# Varying a minibinder against a cupin barrel protein

The target is a Cupin 2 conserved barrel domain-containing protein from Bacteria candidate phyla, possibly just one domain of it.

Target sequence: MNVQKVIKELKEKYPNGNIIENKNSQGITTEIICEVITSQKNPDESRAIAVIDSSVIHYHKVITETYKVLKGNFTVIKYTAEKKIFEEIELNAGDFVVMKPGELHSNIGKETWVEVVSTPAWFIEDFINLDILLKKYTSKDK

Starting binder: MSEDEELLEIVKEALRKIRDEYGAPELDDDDLDEFARYAVNQLRQYEGMTDEEILEIISDNLREVLQ

Structure prediction before any mutation:
């Protein structure tokens, strides 16, 4: 994605937002997250704007997330407990999807703008990253 | 060594210990180092997060996925 342009647009639209830039092991930015309403302001509900190329495979322990596509195309890939793809959900601007606790998923976009509303408010300890296992499963399931 | 480099090395060592404790030799050092780099970079961006909290959160994530 065009990182500098995206950060500039996020700061213009959400000047008080906290910007988090996630990078893969090669230092390539995979998503940029702007926290608009955090748990410190509202423990019952948080709001972030995420600009997404890709996410890690992950799940949430207790948080329900609602993704609403603001701009571009978005795909949510859901996985079984055995880390196999069982569903791909394609979304366009104006579409939404709810991710319940325990649902293993990853996200694909192309500089796609997504509103993420979390109930209760998002906190990092709830986020469980499973990408470390991805190499194990992809190399065996060729 | 910068504070970020010190934390990353501490996290890498902790993850190797957890891997060995859980008997997961299929996760080589490069896999653990990649996981550590992503996670430290992510958590450092949250205000009020201490090095000890970052280490604990990353360690608990690996324990969760290896159970």
């Amino acid at each position: 994605m065009n990182v500098q342009k995206v950060i500039k647009e996020l700061k213009e639209k959400y000047p008080n937002g906290n910007i988090i830039e996630n990078k893969n092991s090669q230092g390539i930015t995979t998503e940029i997250i702007c926290e608009v309403i955090t748990s410190q302001k509202n423990p019952d509900e948080s709001r972030a704007i995420a600009v997404i190329d890709s996410s890690v495979i992950h799940y949430h322990k207790v948080i329900t997330e609602t993704y609403k596509v603001l701009k571009g195309n978005f795909t949510v890939i859901k996985y079984t407990a055995e880390k196999k793809i069982f569903e791909e959900i394609e979304l366009n601007a104006g579409d939404f999807v709810v991710m319940k606790p325990g649902e293993l998923h990853s996200n694909i976009g192309k500089e796609t703008w997504v509103e993420v509303v979390s109930t209760p408010a998002w906190f990092i300890e709830d986020f469980i990253n499973l990408d470390i296992l991805l190499k194990k499963y992809t190399s065996k399931d060729k | 060594m910068s504070e970020d480099e010190e934390l990353l090395e501490i996290v890498k060592e902790a993850l190797r210990k957890i891997r060995d404790e859980y008997g997961a030799p299929e996760l080589d050092d490069d896999d653990l180092d990649e996981f550590a780099r992503y996670a430290v970079n992510q958590l450092r961006q949250y205000e009020g997060m201490t090095d000890e909290e970052i280490l604990e959160i990353i360690s608990d994530n690996l324990r969760e996925v290896l159970q």

All structures and binding effects described here are computed, not measured.

## Helix 2 and its neighbors

Q: What happens with L27M in a loop and Q45D in helix 2?

A: Predicted affinity decreases sharply. Originally, Leu27 rests against target Ile132, while Gln45 meets target Ile20 and hydrogen-bonds to the backbone of Glu21. The variant cannot be placed reliably, though a short, negative aspartate plausibly suits this acidic neighbor poorly.

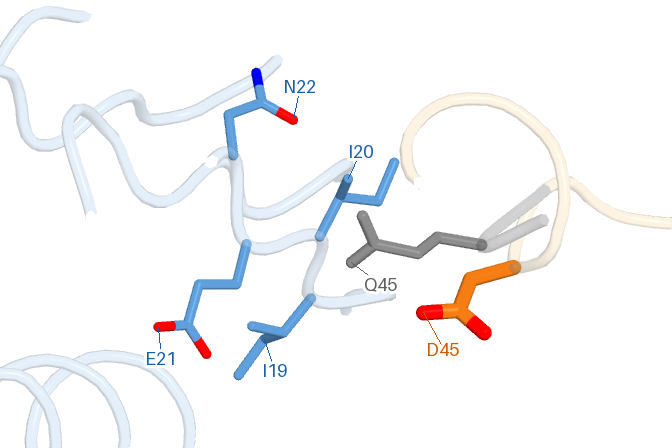
Q45D near target Ile20 and Glu21, with the old side chain gray, the new one orange and target residues blue. Each close-up shows one of several predicted models, with close polar atoms joined by dashes; the text counts only contacts that most of the models share.

Q: How do Q42I and L43V fare in helix 2?

A: The pair ranks worse. Gln42 only grazes the target, and Leu43 leans on target Ile124. The new pose is uncertain, but adjacent beta-branched residues may strain the helix.

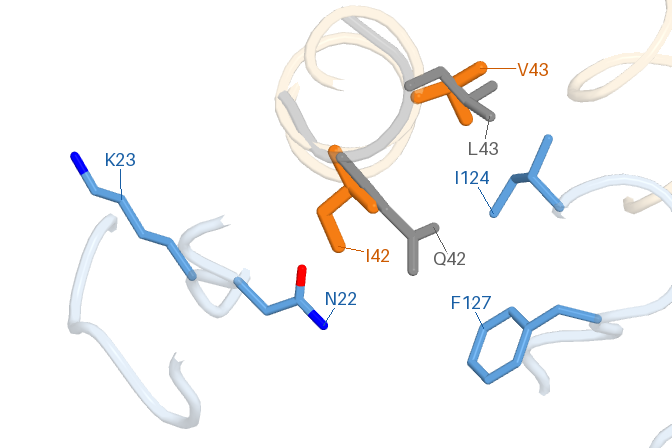
Q42I and L43V beside target Asn22, Ile124 and Phe127.

Q: What about Q45I with V65W in helix 3?

A: The calculation strongly disfavors them and finds no dependable pose. Isoleucine cannot reproduce the side-chain hydrogen bonding of Gln45, and tryptophan may be too bulky where Val65 meets target Leu130 and Leu133.

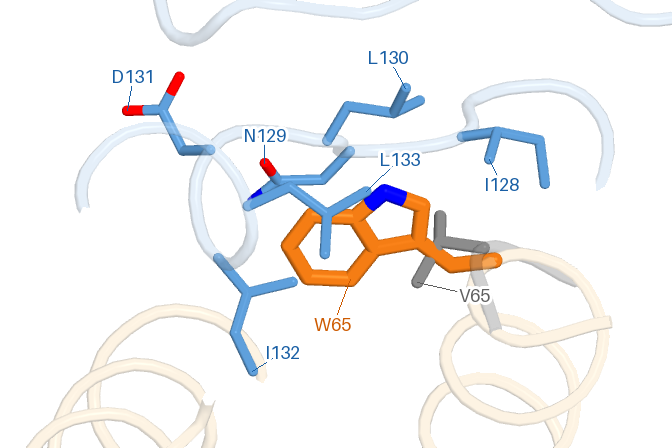
V65W, overlaid on the earlier pose, near target Leu130 and Leu133.

Q: What do D31Y and F35N do in helix 2?

A: They are expected to hurt. They remove the Asp31 salt bridge to target Lys135 and the Phe35 ring that lies against target Asn129 and Ile132. With no trustworthy pose, the cause remains open.

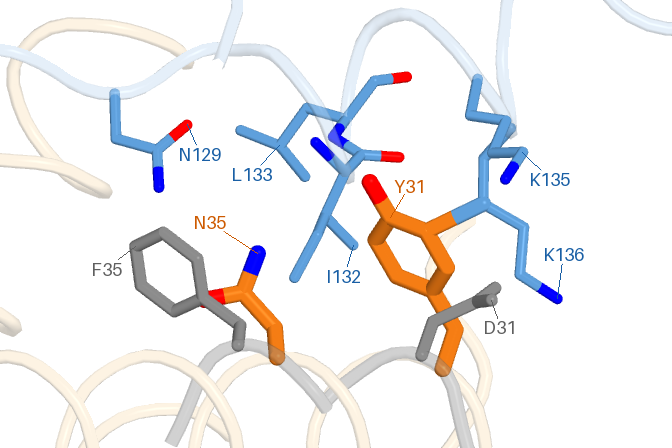
D31Y and F35N near target Asn129, Ile132 and Lys135.

Q: How does Y46R, in the loop after helix 2, compare?

A: Predicted affinity increases greatly, making this variant the incumbent. Arginine keeps tyrosine's contacts with target Ile20 and Trp122 and turns a simple contact with target Glu35 into a salt bridge, a likely source of the gain. Elsewhere, binder Tyr38 and Asn41 gain hydrogen bonds to target Glu31 and the Glu21 backbone, respectively. Binder Asp28 pairs with target Lys136, while Asp31 releases Lys135.

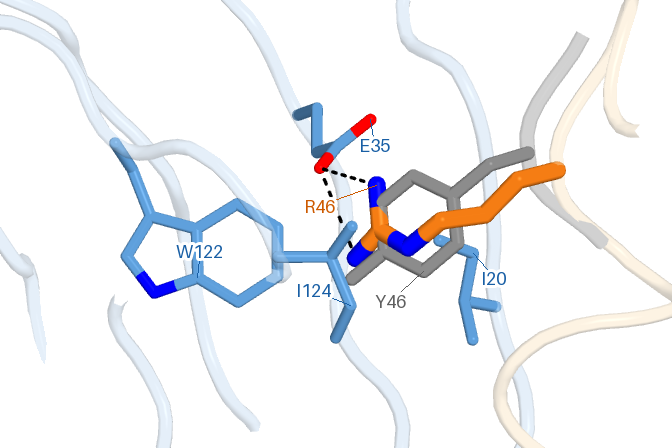
Y46R among target Ile20, Glu35 and Trp122.

Q: What follows from D31N and L32Y, early in helix 2?

A: The variant ranks far worse, and its pose shifts. Asn31 loses aspartate's salt bridge to target Lys136. Tyr32 reaches target Leu133, whereas leucine only brushed Ile132, and binder Leu27 leaves Ile132. The larger ring may be displacing the binder.

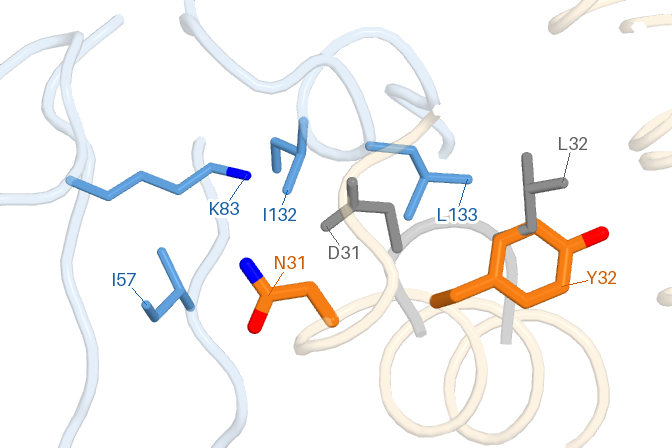
D31N and L32Y near target Ile132 and Leu133, with the old binder overlaid on the new pose.

Q: How does helix 2 take F35Y with Q42M?

A: They are predicted to be very damaging. Tyr35 keeps phenylalanine's partners, and Met42 contacts target Ile124 and Phe127 more fully than glutamine does. However, binder Leu27 loses target Ile132, and Asp28 and Asp31 lose their salt bridges to Lys136, perhaps outweighing new contacts.

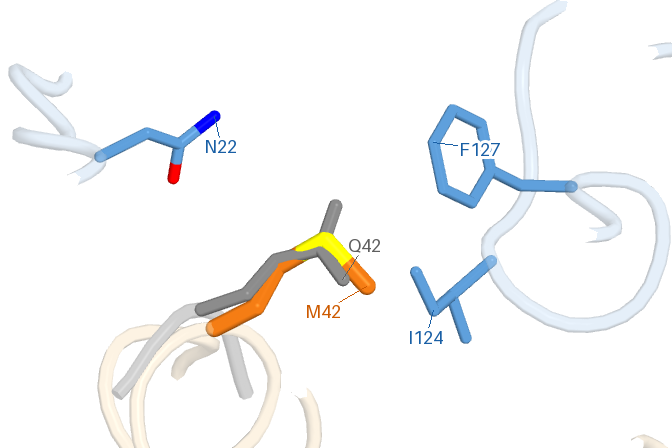
Q42M beside target Asn22, Ile124 and Phe127.

Q: What is the effect of E6K in helix 1 with L43T?

A: The calculation favors the pair, which joins the incumbent. Position 6 has no lasting target contact either way. Thr43 touches target Ile124 more lightly than leucine, while binder Gln42 settles against target Phe127. A small polar residue may leave its neighbor room, although the charge reversal could also contribute.

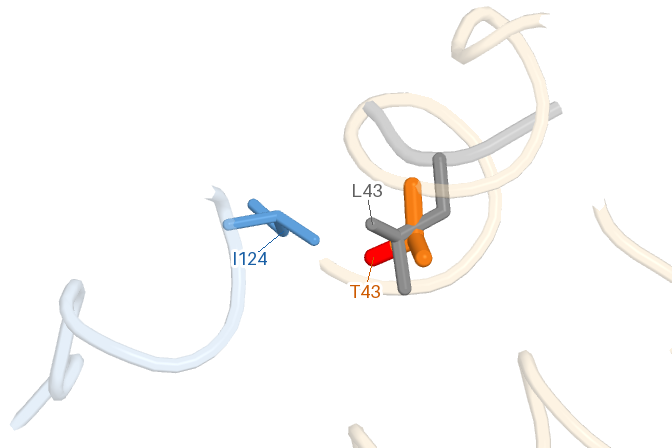
L43T next to target Ile124.

Q: What does F35Y do alone?

A: Predicted affinity decreases. Tyrosine still meets target Asn129 and Ile132, and contacts even appear elsewhere, so they do not explain the result. Its hydroxyl may be awkward to accommodate beside the nonpolar Ile132.

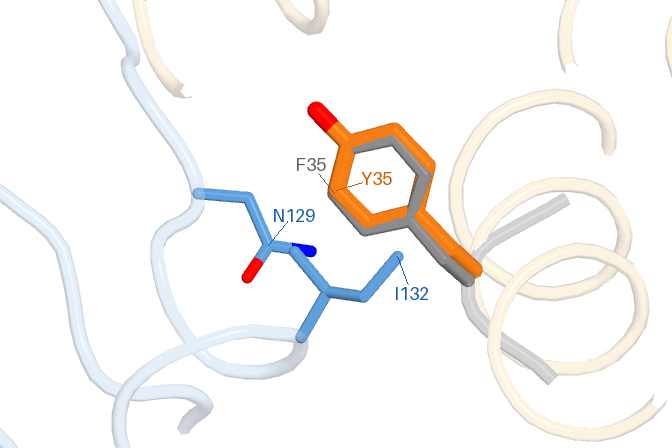
F35Y against target Asn129 and Ile132.

## Helices 2 and 3 along the target's 124–133 stretch

Q: How do N61V and E64I fare in helix 3?

A: They are expected to hurt badly, and no reliable pose emerges. In the incumbent, Asn61 hydrogen-bonds to the backbone of target Asn129 and Glu64 to target Tyr59, with both touching Ile128. Hydrocarbon side chains cannot make those bonds, a likely cost.

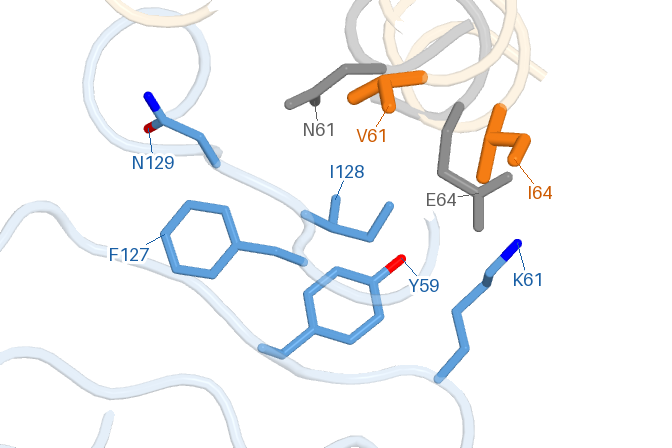
N61V and E64I near target Tyr59, Ile128 and Asn129.

Q: What comes of A39M in helix 2 with I58V in helix 3?

A: The variant ranks better and becomes the incumbent. Ala39 makes no persistent target contact, but the long, flexible methionine reaches target Phe127 and Asn129. Position 58 stays off the interface. Binder Tyr38 also meets Phe127, and Asn61 bonds to its backbone. Fuller coverage of this aromatic residue is a plausible explanation, though neither replacement is tested alone.

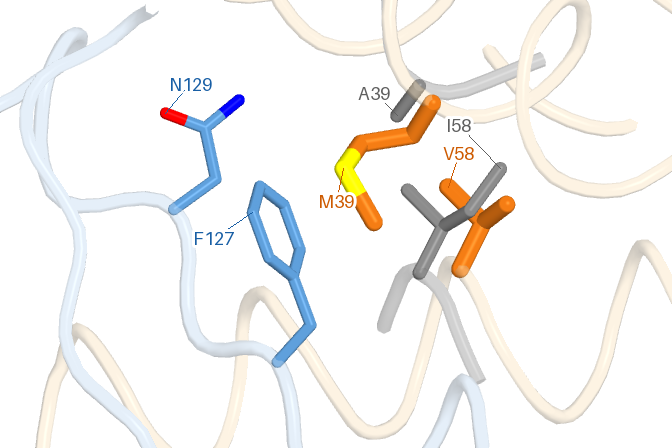
A39M and I58V, with target Phe127 and Asn129.

Q: What happens with F35I?

A: Predicted affinity decreases steeply. Isoleucine retains target Ile132 but misses Asn129, while binder Leu27 and Tyr38 lose target Ile132 and Phe127, respectively. Hydrophobicity alone seems insufficient here, and the flat ring's reach probably matters.

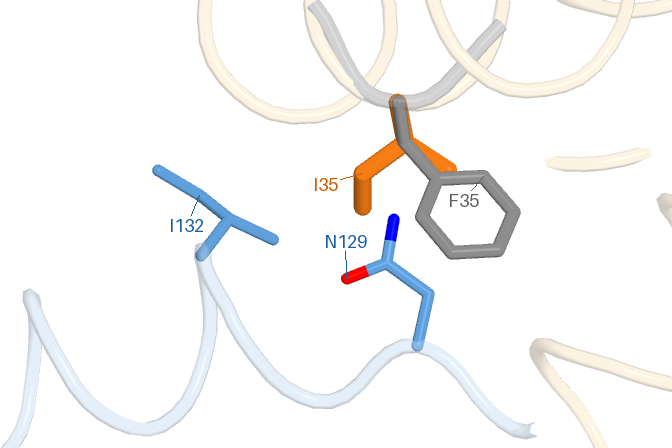
F35I beside target Asn129 and Ile132.

## The ends of helix 2 and the flanking loops

Q: How do D31S and R46V compare with the incumbent?

A: They are predicted to be advantageous and are carried forward. Ser31 stays against target Ile132 without the salt bridge to Lys136. Val46 keeps target Trp122 but gives up Ile20 and the Glu35 salt bridge, while binder Glu47 gains target Asn18. These contacts do not readily explain the gain, but neither salt bridge appears essential.

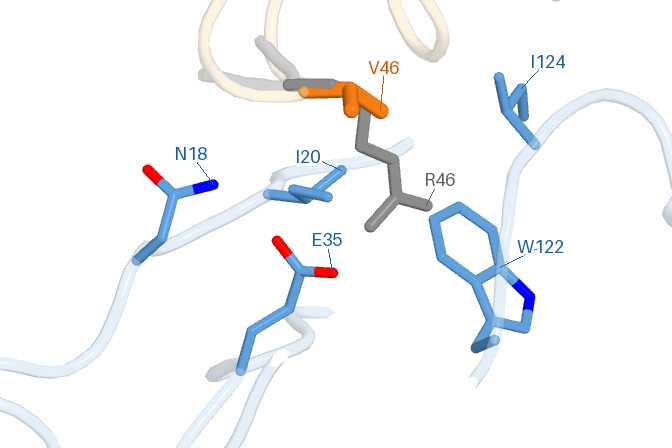
R46V near target Asn18, Ile20, Glu35 and Trp122.

Q: What about D28S in the loop with N61Q in helix 3?

A: The calculation disfavors them. Neither residue at position 28 holds onto the target. Asn61 bonds to the backbone of target Phe127 and Asn129, whereas the longer Gln61 bonds to that of Ile124 and Phe127 and leaves Ile128. Binder Glu64 also loses its bond to target Tyr59. Asparagine's length seems to suit this strand better.

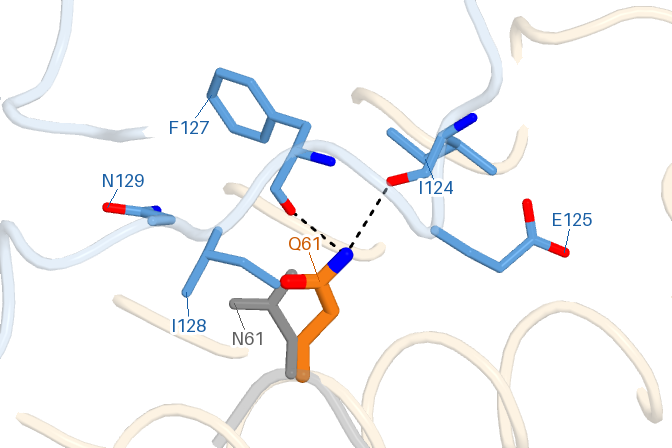
N61Q alongside target Ile124, Phe127, Ile128 and Asn129.

Q: What does T43F do late in helix 2?

A: It ranks much worse. Like threonine, phenylalanine touches target Ile124, and binder Val46 and Met49 now join it. But binder Gln42 loses both Ile124 and Phe127, suggesting that the ring crowds its neighbor out.

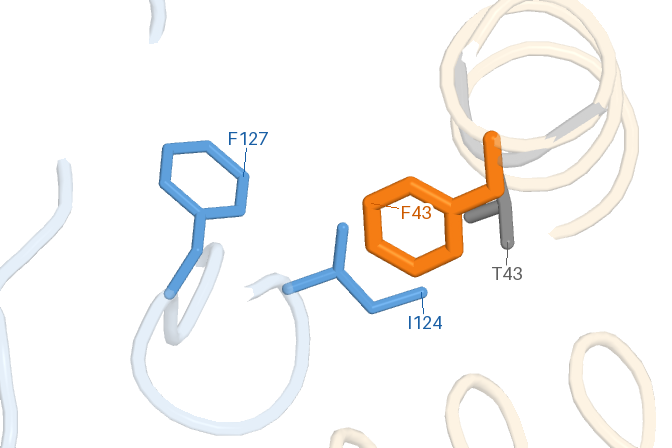
T43F near target Ile124 and Phe127.

## The middle of helix 2 and its surroundings

Q: How does the binder respond to F35N with Y38N?

A: Predicted affinity decreases greatly. Asn35 keeps target Ile132 but not Asn129. Tyr38 hydrogen-bonds to target Asn22 and Glu31 and rests against Val56, whereas Asn38 merely skims Asn24 and Ser25. Binder Met39 also loses target Phe127. Short amides apparently cannot fill the space of these rings.

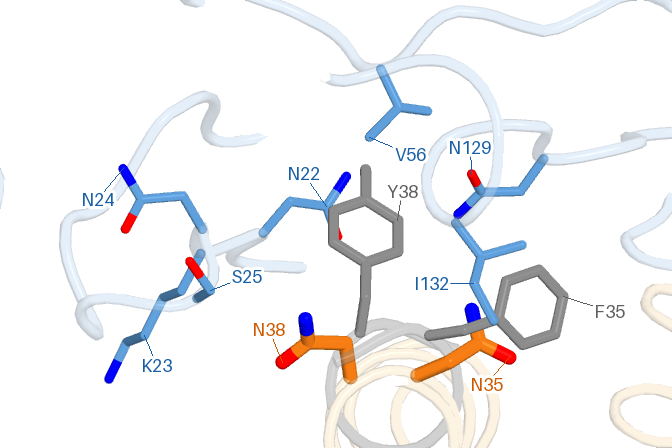
Y38N and F35N near target Asn22, Val56, Asn129 and Ile132.

Q: What results from L32A in helix 2 with E47D in the following loop?

A: They are predicted to be highly damaging, and the pose becomes uncertain. Leu32 only brushes target Ile132, so it may mainly support the binder's fold. Aspartate may be too short to keep the contact between Glu47 and target Asn18. Either could be responsible.

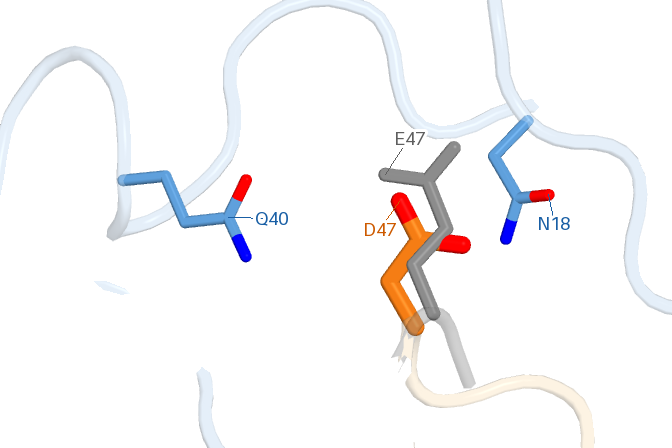
E47D, overlaid on the earlier pose, near target Asn18 and Gln40.

## What the target wants

The best design carries E6K, D31S, A39M, L43T, Y46V and I58V. It ranks far better than the start, with a confidently predicted interface.

Final binder: MSEDEKLLEIVKEALRKIRDEYGAPELDDDSLDEFARYMVNQTRQVEGMTDEEILEIVSDNLREVLQ

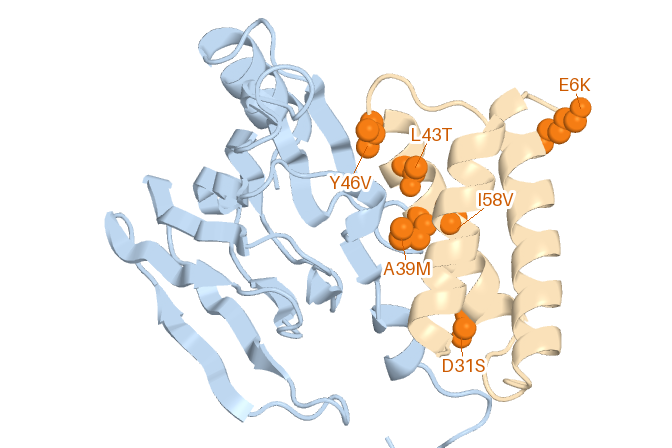
The final complex, with the target pale blue, the binder pale orange and side chains that differ from the start as orange spheres.

The predictions favor nonpolar coverage of the target's 124–133 stretch: binder Leu27 and Phe35 at Ile132, Met39 at Phe127, and Val65 at Leu130 and Leu133. Phe35 has particularly direct support, since tyrosine and isoleucine each rank worse as single replacements.

They also favor polar groups of the right reach, although this evidence comes from paired replacements. Binder Tyr38 bonds to target Asn22 and Glu31, Gln45 to the Glu21 backbone, Asn61 to the Phe127 and Asn129 backbone, and Glu64 to Tyr59.

On the binder, threonine at 43 appears to leave room for Gln42. Position 46 accepts arginine or valine against target Trp122, and serine serves at 31 without a salt bridge. The calculations argue against a bulky ring at 43, shrinking the aromatics at 35 and 38, and trading hydrogen-bonding side chains for hydrocarbons at 45, 61 and 64.